The target is a polymerase beta nucleotidyltransferase domain-containing protein from the Patescibacteria group.

Target sequence: MDIRLSEKSKQELTALGVGVLYLYGSRAQGTAYENSDYDVGVVFTDPKKAHLDIHSYNELYNVLSAIFPDMLHGPKLDIAILQRANAKLQMDAVQYGAVLFESDPRVRADYEESIIKRYDDYRFLEREYEDATFTAFSAPPEYV

Starting minibinder sequence: SIDGLSPGEQLDLMFNLIIDLVDAYRRGDEEEYNAILSFLEANFGEEMTATYAQKWLAHVRRRAQ

Folding the sequences together gives this model.
Amino acid sequence: MDIRLSEKSKQELTALGVGVLYLYGSRAQGTAYENSDYDVGVVFTDPKKAHLDIHSYNELYNVLSAIFPDMLHGPKLDIAILQRANAKLQMDAVQYGAVLFESDPRVRADYEESIIKRYDDYRFLEREYEDATFTAFSAPPEYV
Amino acid sequence: SIDGLSPGEQLDLMFNLIIDLVDAYRRGDEEEYNAILSFLEANFGEEMTATYAQKWLAHVRRRAQ
Repeated sequence: MDIRLSEKSKQELTALGVGVLYLYGSRAQGTAYENSDYDVGVVFTDPKKAHLDIHSYNELYNVLSAIFPDMLHGPKLDIAILQRANAKLQMDAVQYGAVLFESDPRVRADYEESIIKRYDDYRFLEREYEDATFTAFSAPPEYV
Repeated sequence: SIDGLSPGEQLDLMFNLIIDLVDAYRRGDEEEYNAILSFLEANFGEEMTATYAQKWLAHVRRRAQ
């Protein structure tokens, strides 16, 4: 997908405090259909701004809807505030997403590093759980 | 209440809270530690919470060299 942001859109995103803008999901991975949604992930430079009131959210939507299609009977715009999302969604954006905008390369680098570390931590616990569950399932002698 | 979450979402929540719990423990943030611990024990049980908190703390200590 070749989405190019105007200088006006970049200025508006910066004014809203957006540090990184990702396109993720099927459109970023090349598996999208014509009517697939646009999955757009937003990272704020200041994480405290991730808790938007309704007015701030509408302002963000208005800026993003000038960039991405949002159609009643076609592709829809699906906005995720990544700092409020679970680790798996954030890692999907970081690992497989396309970066459409960044206010400062250091903001993006710091965000991605933190998400990779958090996901690795999560994966350790997930593996420990899976190993314990598999061992308990395969251990009972009554399975003859 | 976590009853509205799928089993996978419940596990994801538990693992993330375990990470946060151990972080609070290591920082000495007693108020945050107790709040997270109470939530974990109420929703996932004392034994499950203790098991994975101990596994995680041991793992973090090994990485610290």

All structures and outcomes here come from computational prediction, not measurement, and real binding may differ.

The first mutant, L11V, gives a predicted loss. In the parent, L11 on the binder's first helix rests against the target's Y129, but with valine the binder cannot be placed reliably. The shorter side chain may fail to reach the tyrosine ring. The starting design remains the parent.

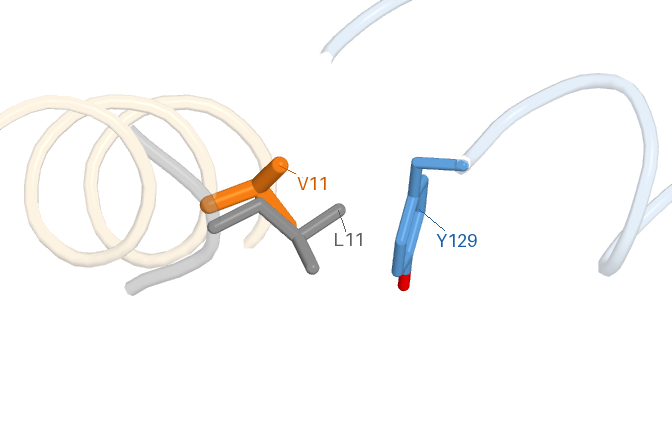
L11V beside target Y129, with the old side chain in gray, the new one in orange and target residues in blue. Throughout, dashed lines are the polar contacts of just the one model drawn; some don't hold up in repeat predictions, and the text doesn't count them.

F15V comes out behind in the prediction. The binder's F15, one helical turn further along, lies against target Y122, L125, E126 and Y129. The mutant's binding mode is uncertain, but valine is probably too small to cover this broad, largely nonpolar patch.

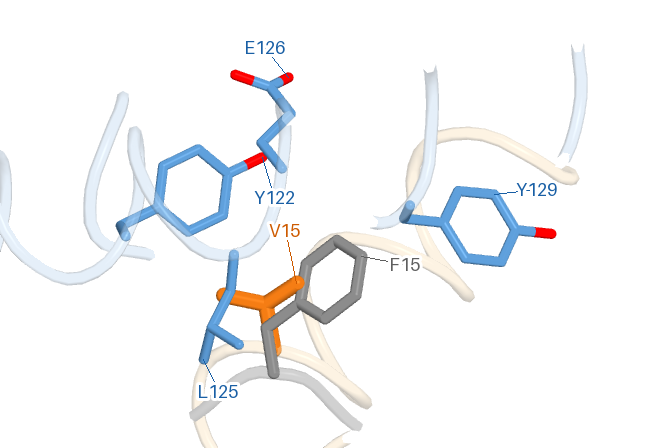
F15V with target Y122, L125, E126 and Y129.

For I19E+Y52W, the result is a predicted loss. In the parent, I19 touches target R118, D121 and L125, while Y52 on the third helix meets target E128 and Y129. No dependable complex emerges for the mutant. A carboxylate beside D121 and a bulkier ring at 52 are both plausible costs, and this pair cannot separate them.

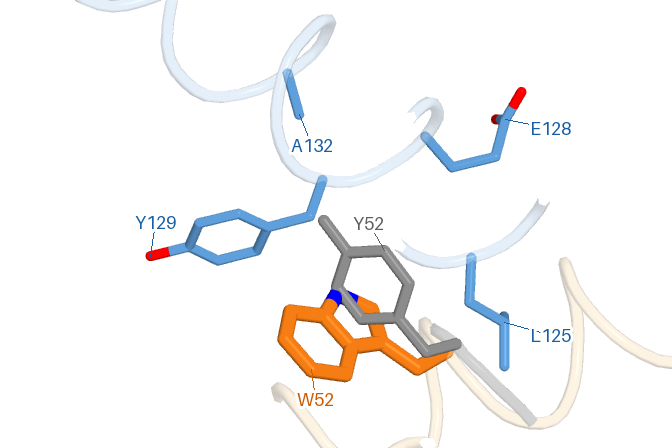
Y52W, laid onto the parent's pose, with target L125, E128, Y129 and A132.

L11H also falls behind in the prediction. Leucine's contact with target Y129 gives way to an uncertain interface. Histidine is long enough, but its flat, polar ring may be a poor substitute for a hydrocarbon side chain.

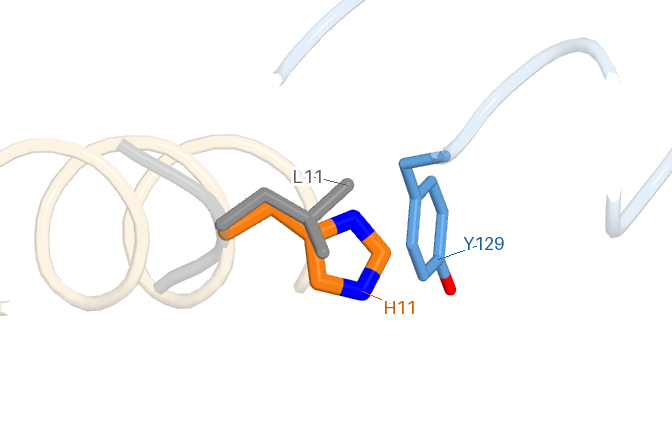
L11H next to target Y129.

D20H+R63H brings a predicted loss. The parent's D20 forms a salt bridge with target R118, and its R63 forms one with target D121. Histidine is mostly uncharged at neutral pH, so both pairings probably suffer, although the mutant's placement is too doubtful to show which matters more.

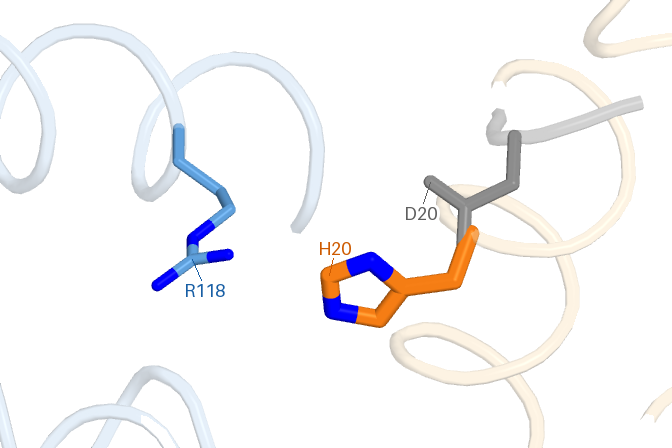
D20H next to target R118.

N16E comes out ahead in the prediction. The binder's N16 hydrogen-bonds to target R118. Glutamate keeps a backbone hydrogen bond with that residue and reaches the backbone of target A87 as well. Nearby, binder D12 gains a salt bridge with target K88 but comes close to the like-charged target E126, and binder I19 loses touch with R118. The longer, acidic side chain seems to suit a spot offering a backbone partner and positive charge. This mutant becomes the parent.

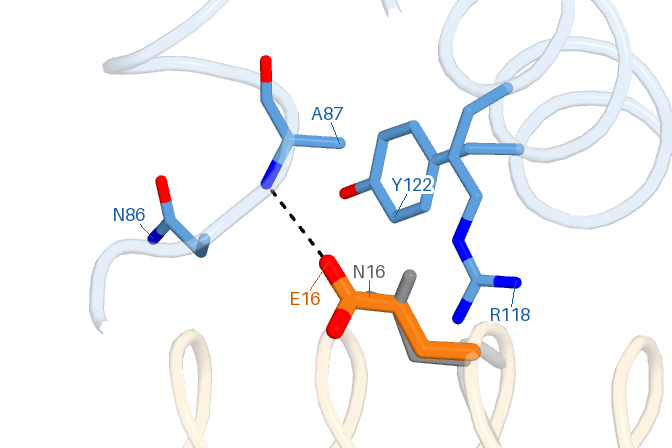
N16E with target N86, A87, R118 and Y122.

With D12Y, there is a predicted loss. The parent's D12 pairs with target K88 and hydrogen-bonds to target Y122. Tyrosine leans on target N86 and Y122 but makes neither polar interaction, and binder E16 loses its backbone hydrogen bond with target R118. The bulky ring may disturb the local hydrogen bonding enough to outweigh removing a negative charge near target E126.

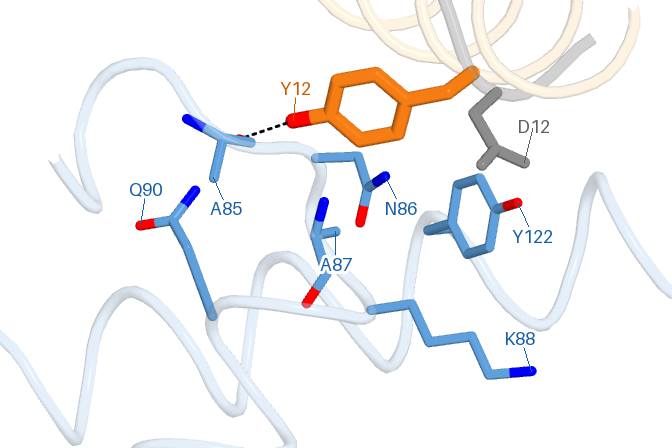
D12Y among target N86, A87, K88 and Y122.

E16M+I18L comes out far behind in the prediction. Methionine cannot reproduce the side-chain hydrogen bond from E16 to target A87, and leucine changes the shape that I18 presents to target L125. Losing the polar anchor is a reasonable suspect, but with no trustworthy model of the complex, neither mutation can be singled out.

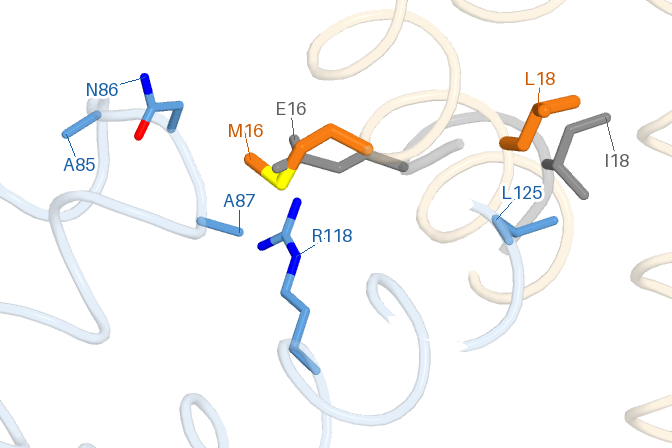
E16M+I18L with target N86, A87, R118 and L125.

L11F produces a large predicted loss. Phenylalanine still touches target Y129, as leucine does, so the contacts do not explain the result. With valine, histidine and phenylalanine all falling short, binder position 11 appears particular about shape.

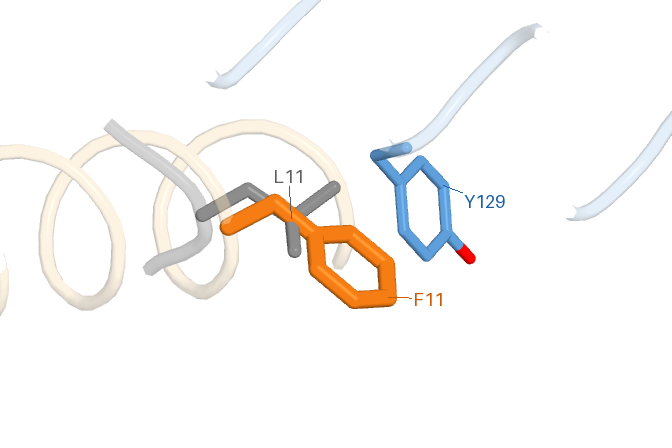
L11F beside target Y129.

I19V+R63E lands far behind in the prediction. The parent's I19 now nestles among target D121, Y122 and L125, and R63 pairs with D121. Valine offers less nonpolar surface, while glutamate would replace attraction with repulsion. Either could contribute, and the mutant has no well-defined position on the target.

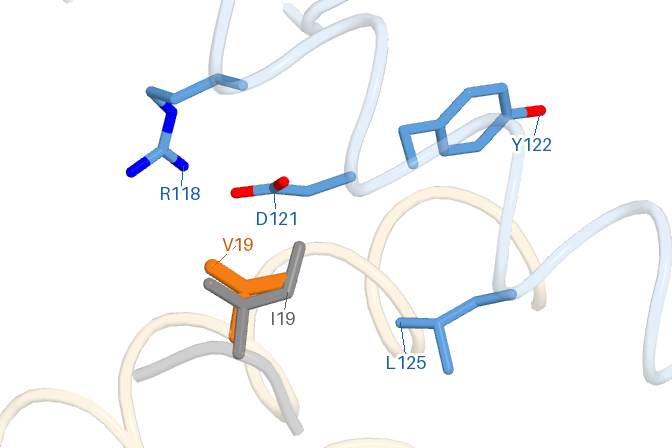
I19V with target R118, D121, Y122 and L125.

F15I leaves the prediction about level. Isoleucine keeps phenylalanine's contacts with target Y122, L125 and E126 but misses Y129. Meanwhile, binder E16 picks up target N86 and binder I19 regains target R118, perhaps compensating. Position 15 apparently needs no aromatic ring if the side chain is nonpolar and larger than valine. The parent stays the same.

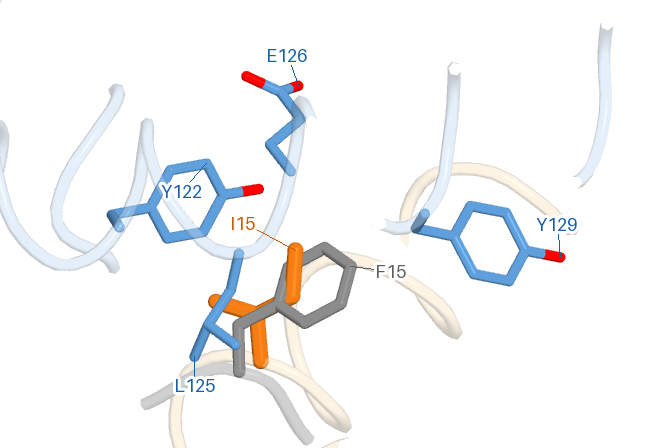
F15I with target Y122, L125, E126 and Y129.

A large predicted loss follows D12F+H59W. Phenylalanine can make neither the salt bridge from D12 to target K88 nor its hydrogen bond to target Y122. On the third helix, tryptophan enlarges the ring that H59 sets against target F124. The complex is poorly defined, and although the result echoes D12Y, either mutation may be responsible.

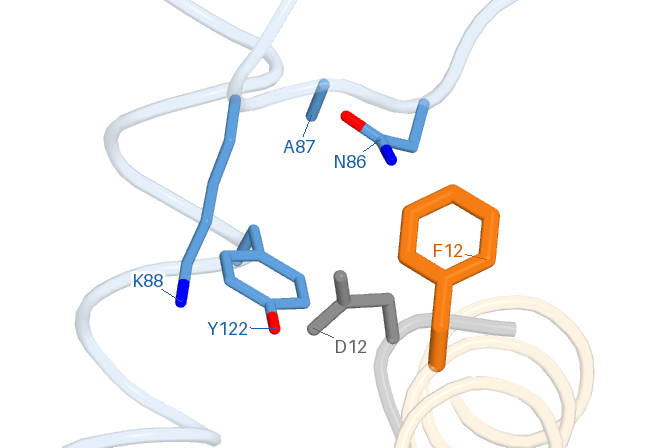
D12F among target N86, A87, K88 and Y122.

D12S+F15M yields a predicted gain. Serine keeps the hydrogen bond and close contact with target Y122, giving up the salt bridge to target K88 but also the like-charge encounter with target E126. Methionine touches target Y122, L125, E126 and Y129, just as phenylalanine does, and binder E16 adds a contact with target N86. Relief of repulsion and a more flexible nonpolar fit could each help, but neither mutation is tested alone. Both join N16E in the new parent.

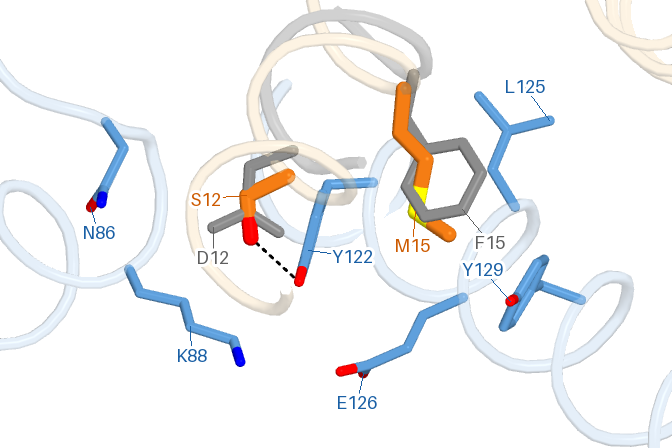
D12S+F15M with target K88, Y122, L125, E126 and Y129.

M15K drops far behind in the prediction. The binder's M15 spans the target patch from Y122 to Y129, whereas the lysine mutant finds no convincing arrangement. The two side chains have similar reach, which suggests that burying a charge is the problem, even with target E126 nearby.

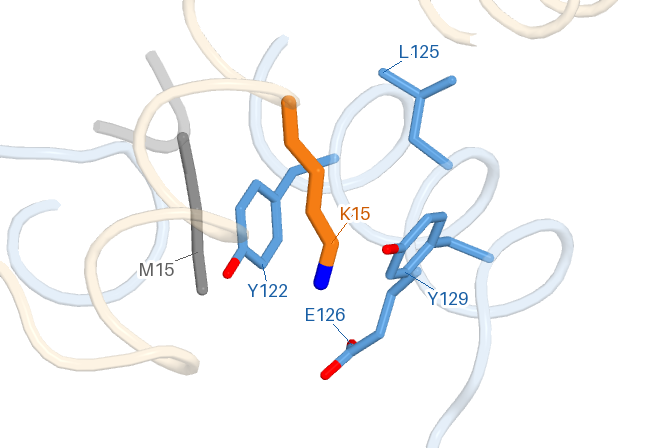
M15K with target Y122, L125, E126 and Y129.

The outcome for Y52R+R63Y is a large predicted loss. It removes the binder ring that lies against target E128 and Y129, along with the positive charge that pairs with target D121. Arginine at 52 could in principle pair with E128, but the binder's placement is too uncertain to show this or to divide the blame.

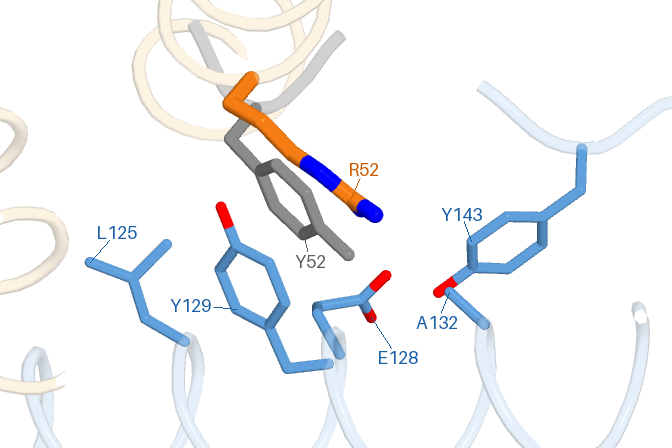
Y52R with target L125, E128, Y129 and A132.

H59F ends up behind in the prediction. Both rings sit against target F124 from the binder's third helix, so the contacts offer no clear explanation. Histidine's polarity may be useful near the acidic residues on that target helix.

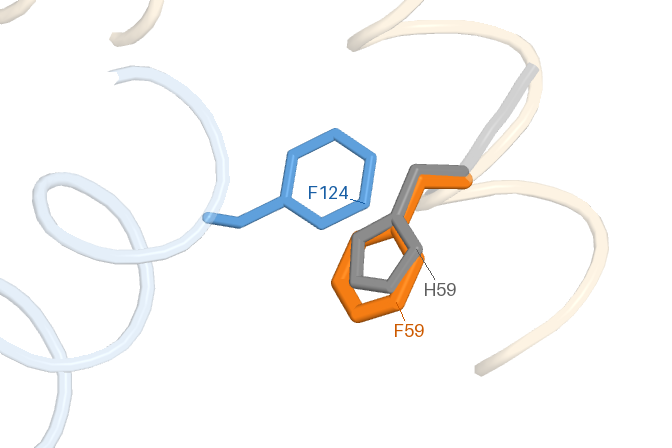
H59F beside target F124.

E16W leads to a large predicted loss. In the current parent, E16 touches target N86 and A87, hydrogen-bonds to the A87 backbone, and engages target R118 through a backbone hydrogen bond and a salt bridge. The tryptophan mutant cannot be positioned with confidence. A bulky, uncharged ring probably fits badly in a site that suits a slender carboxylate.

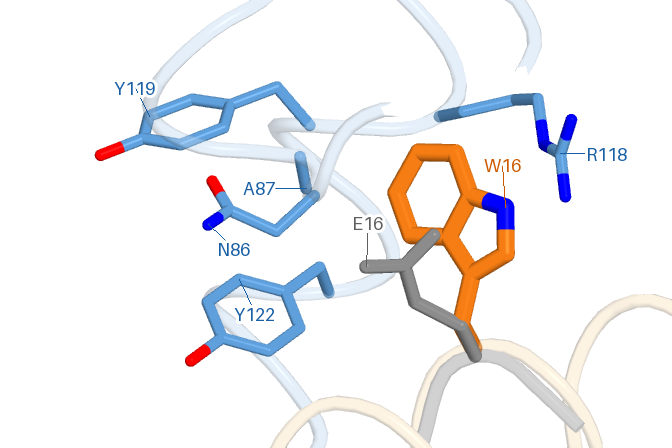
E16W among target N86, A87, R118 and Y122.

W56L moves ahead in the prediction. On the binder's third helix, tryptophan contacts target D121, F124 and L125, and leucine keeps D121 and L125 while releasing F124. Binder E16 now reaches target Y122, I19 reaches target R118, and Y52 reaches target L125. Binder S12 sits less snugly against Y122 but retains its hydrogen bond. The smaller side chain may let both helices settle more closely onto the target, and the mutation is kept.

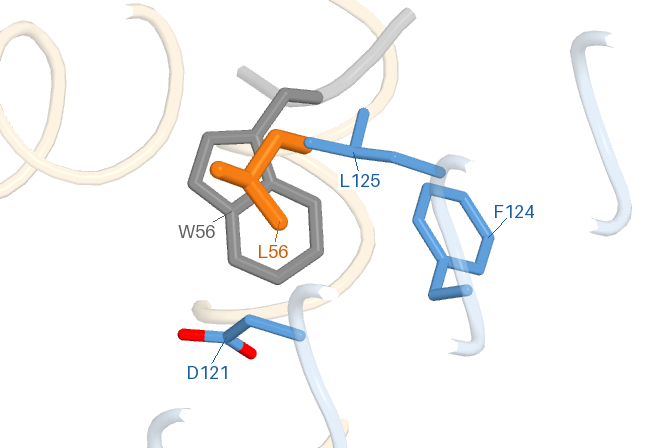
W56L with target D121, F124 and L125.

The best design overall is therefore D12S+F15M+N16E+W56L, a large predicted gain over the start, with a confidently modelled interface.

Final minibinder sequence: SIDGLSPGEQLSLMMELIIDLVDAYRRGDEEEYNAILSFLEANFGEEMTATYAQKLLAHVRRRAQ

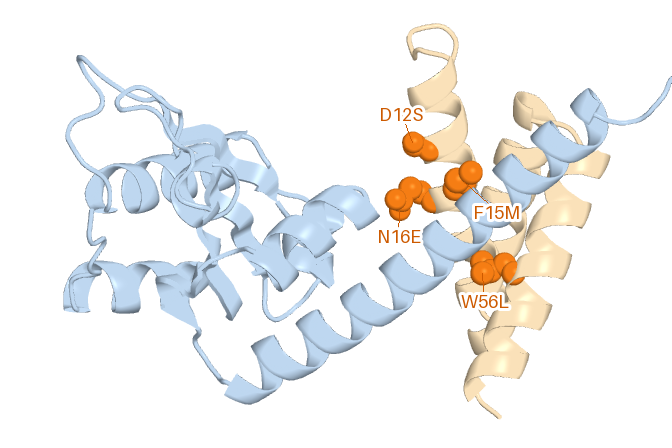
The whole final complex, with the target in pale blue, the binder in pale orange and the side chains that differ from the start as orange spheres.

The predictions favor a binder that covers the target's Y122, L125 and Y129 with well-fitted nonpolar side chains. On the binder, that means leucine at 11, methionine at 15 (with phenylalanine and isoleucine also workable), and leucine rather than tryptophan at 56. I18, I19 and Y52 complete this surface, though they are changed only in double mutants, so their individual preferences remain open.

Around that core, the predictions favor polar partners. Glutamate at binder position 16 engages the target's A87 backbone and R118, and a small hydrogen-bonding residue at 12 meets target Y122. In the final model, binder D20 pairs with target R118, K55 with target E128, and R63 with target D120 and D121, while H59 rests on target F124 and hydrogen-bonds to D120. The predictions argue against aromatic bulk at binder positions 11, 12 and 16, valine or lysine at 15, and phenylalanine at 59. Less directly, they also discourage giving up the charges at 20 and 63.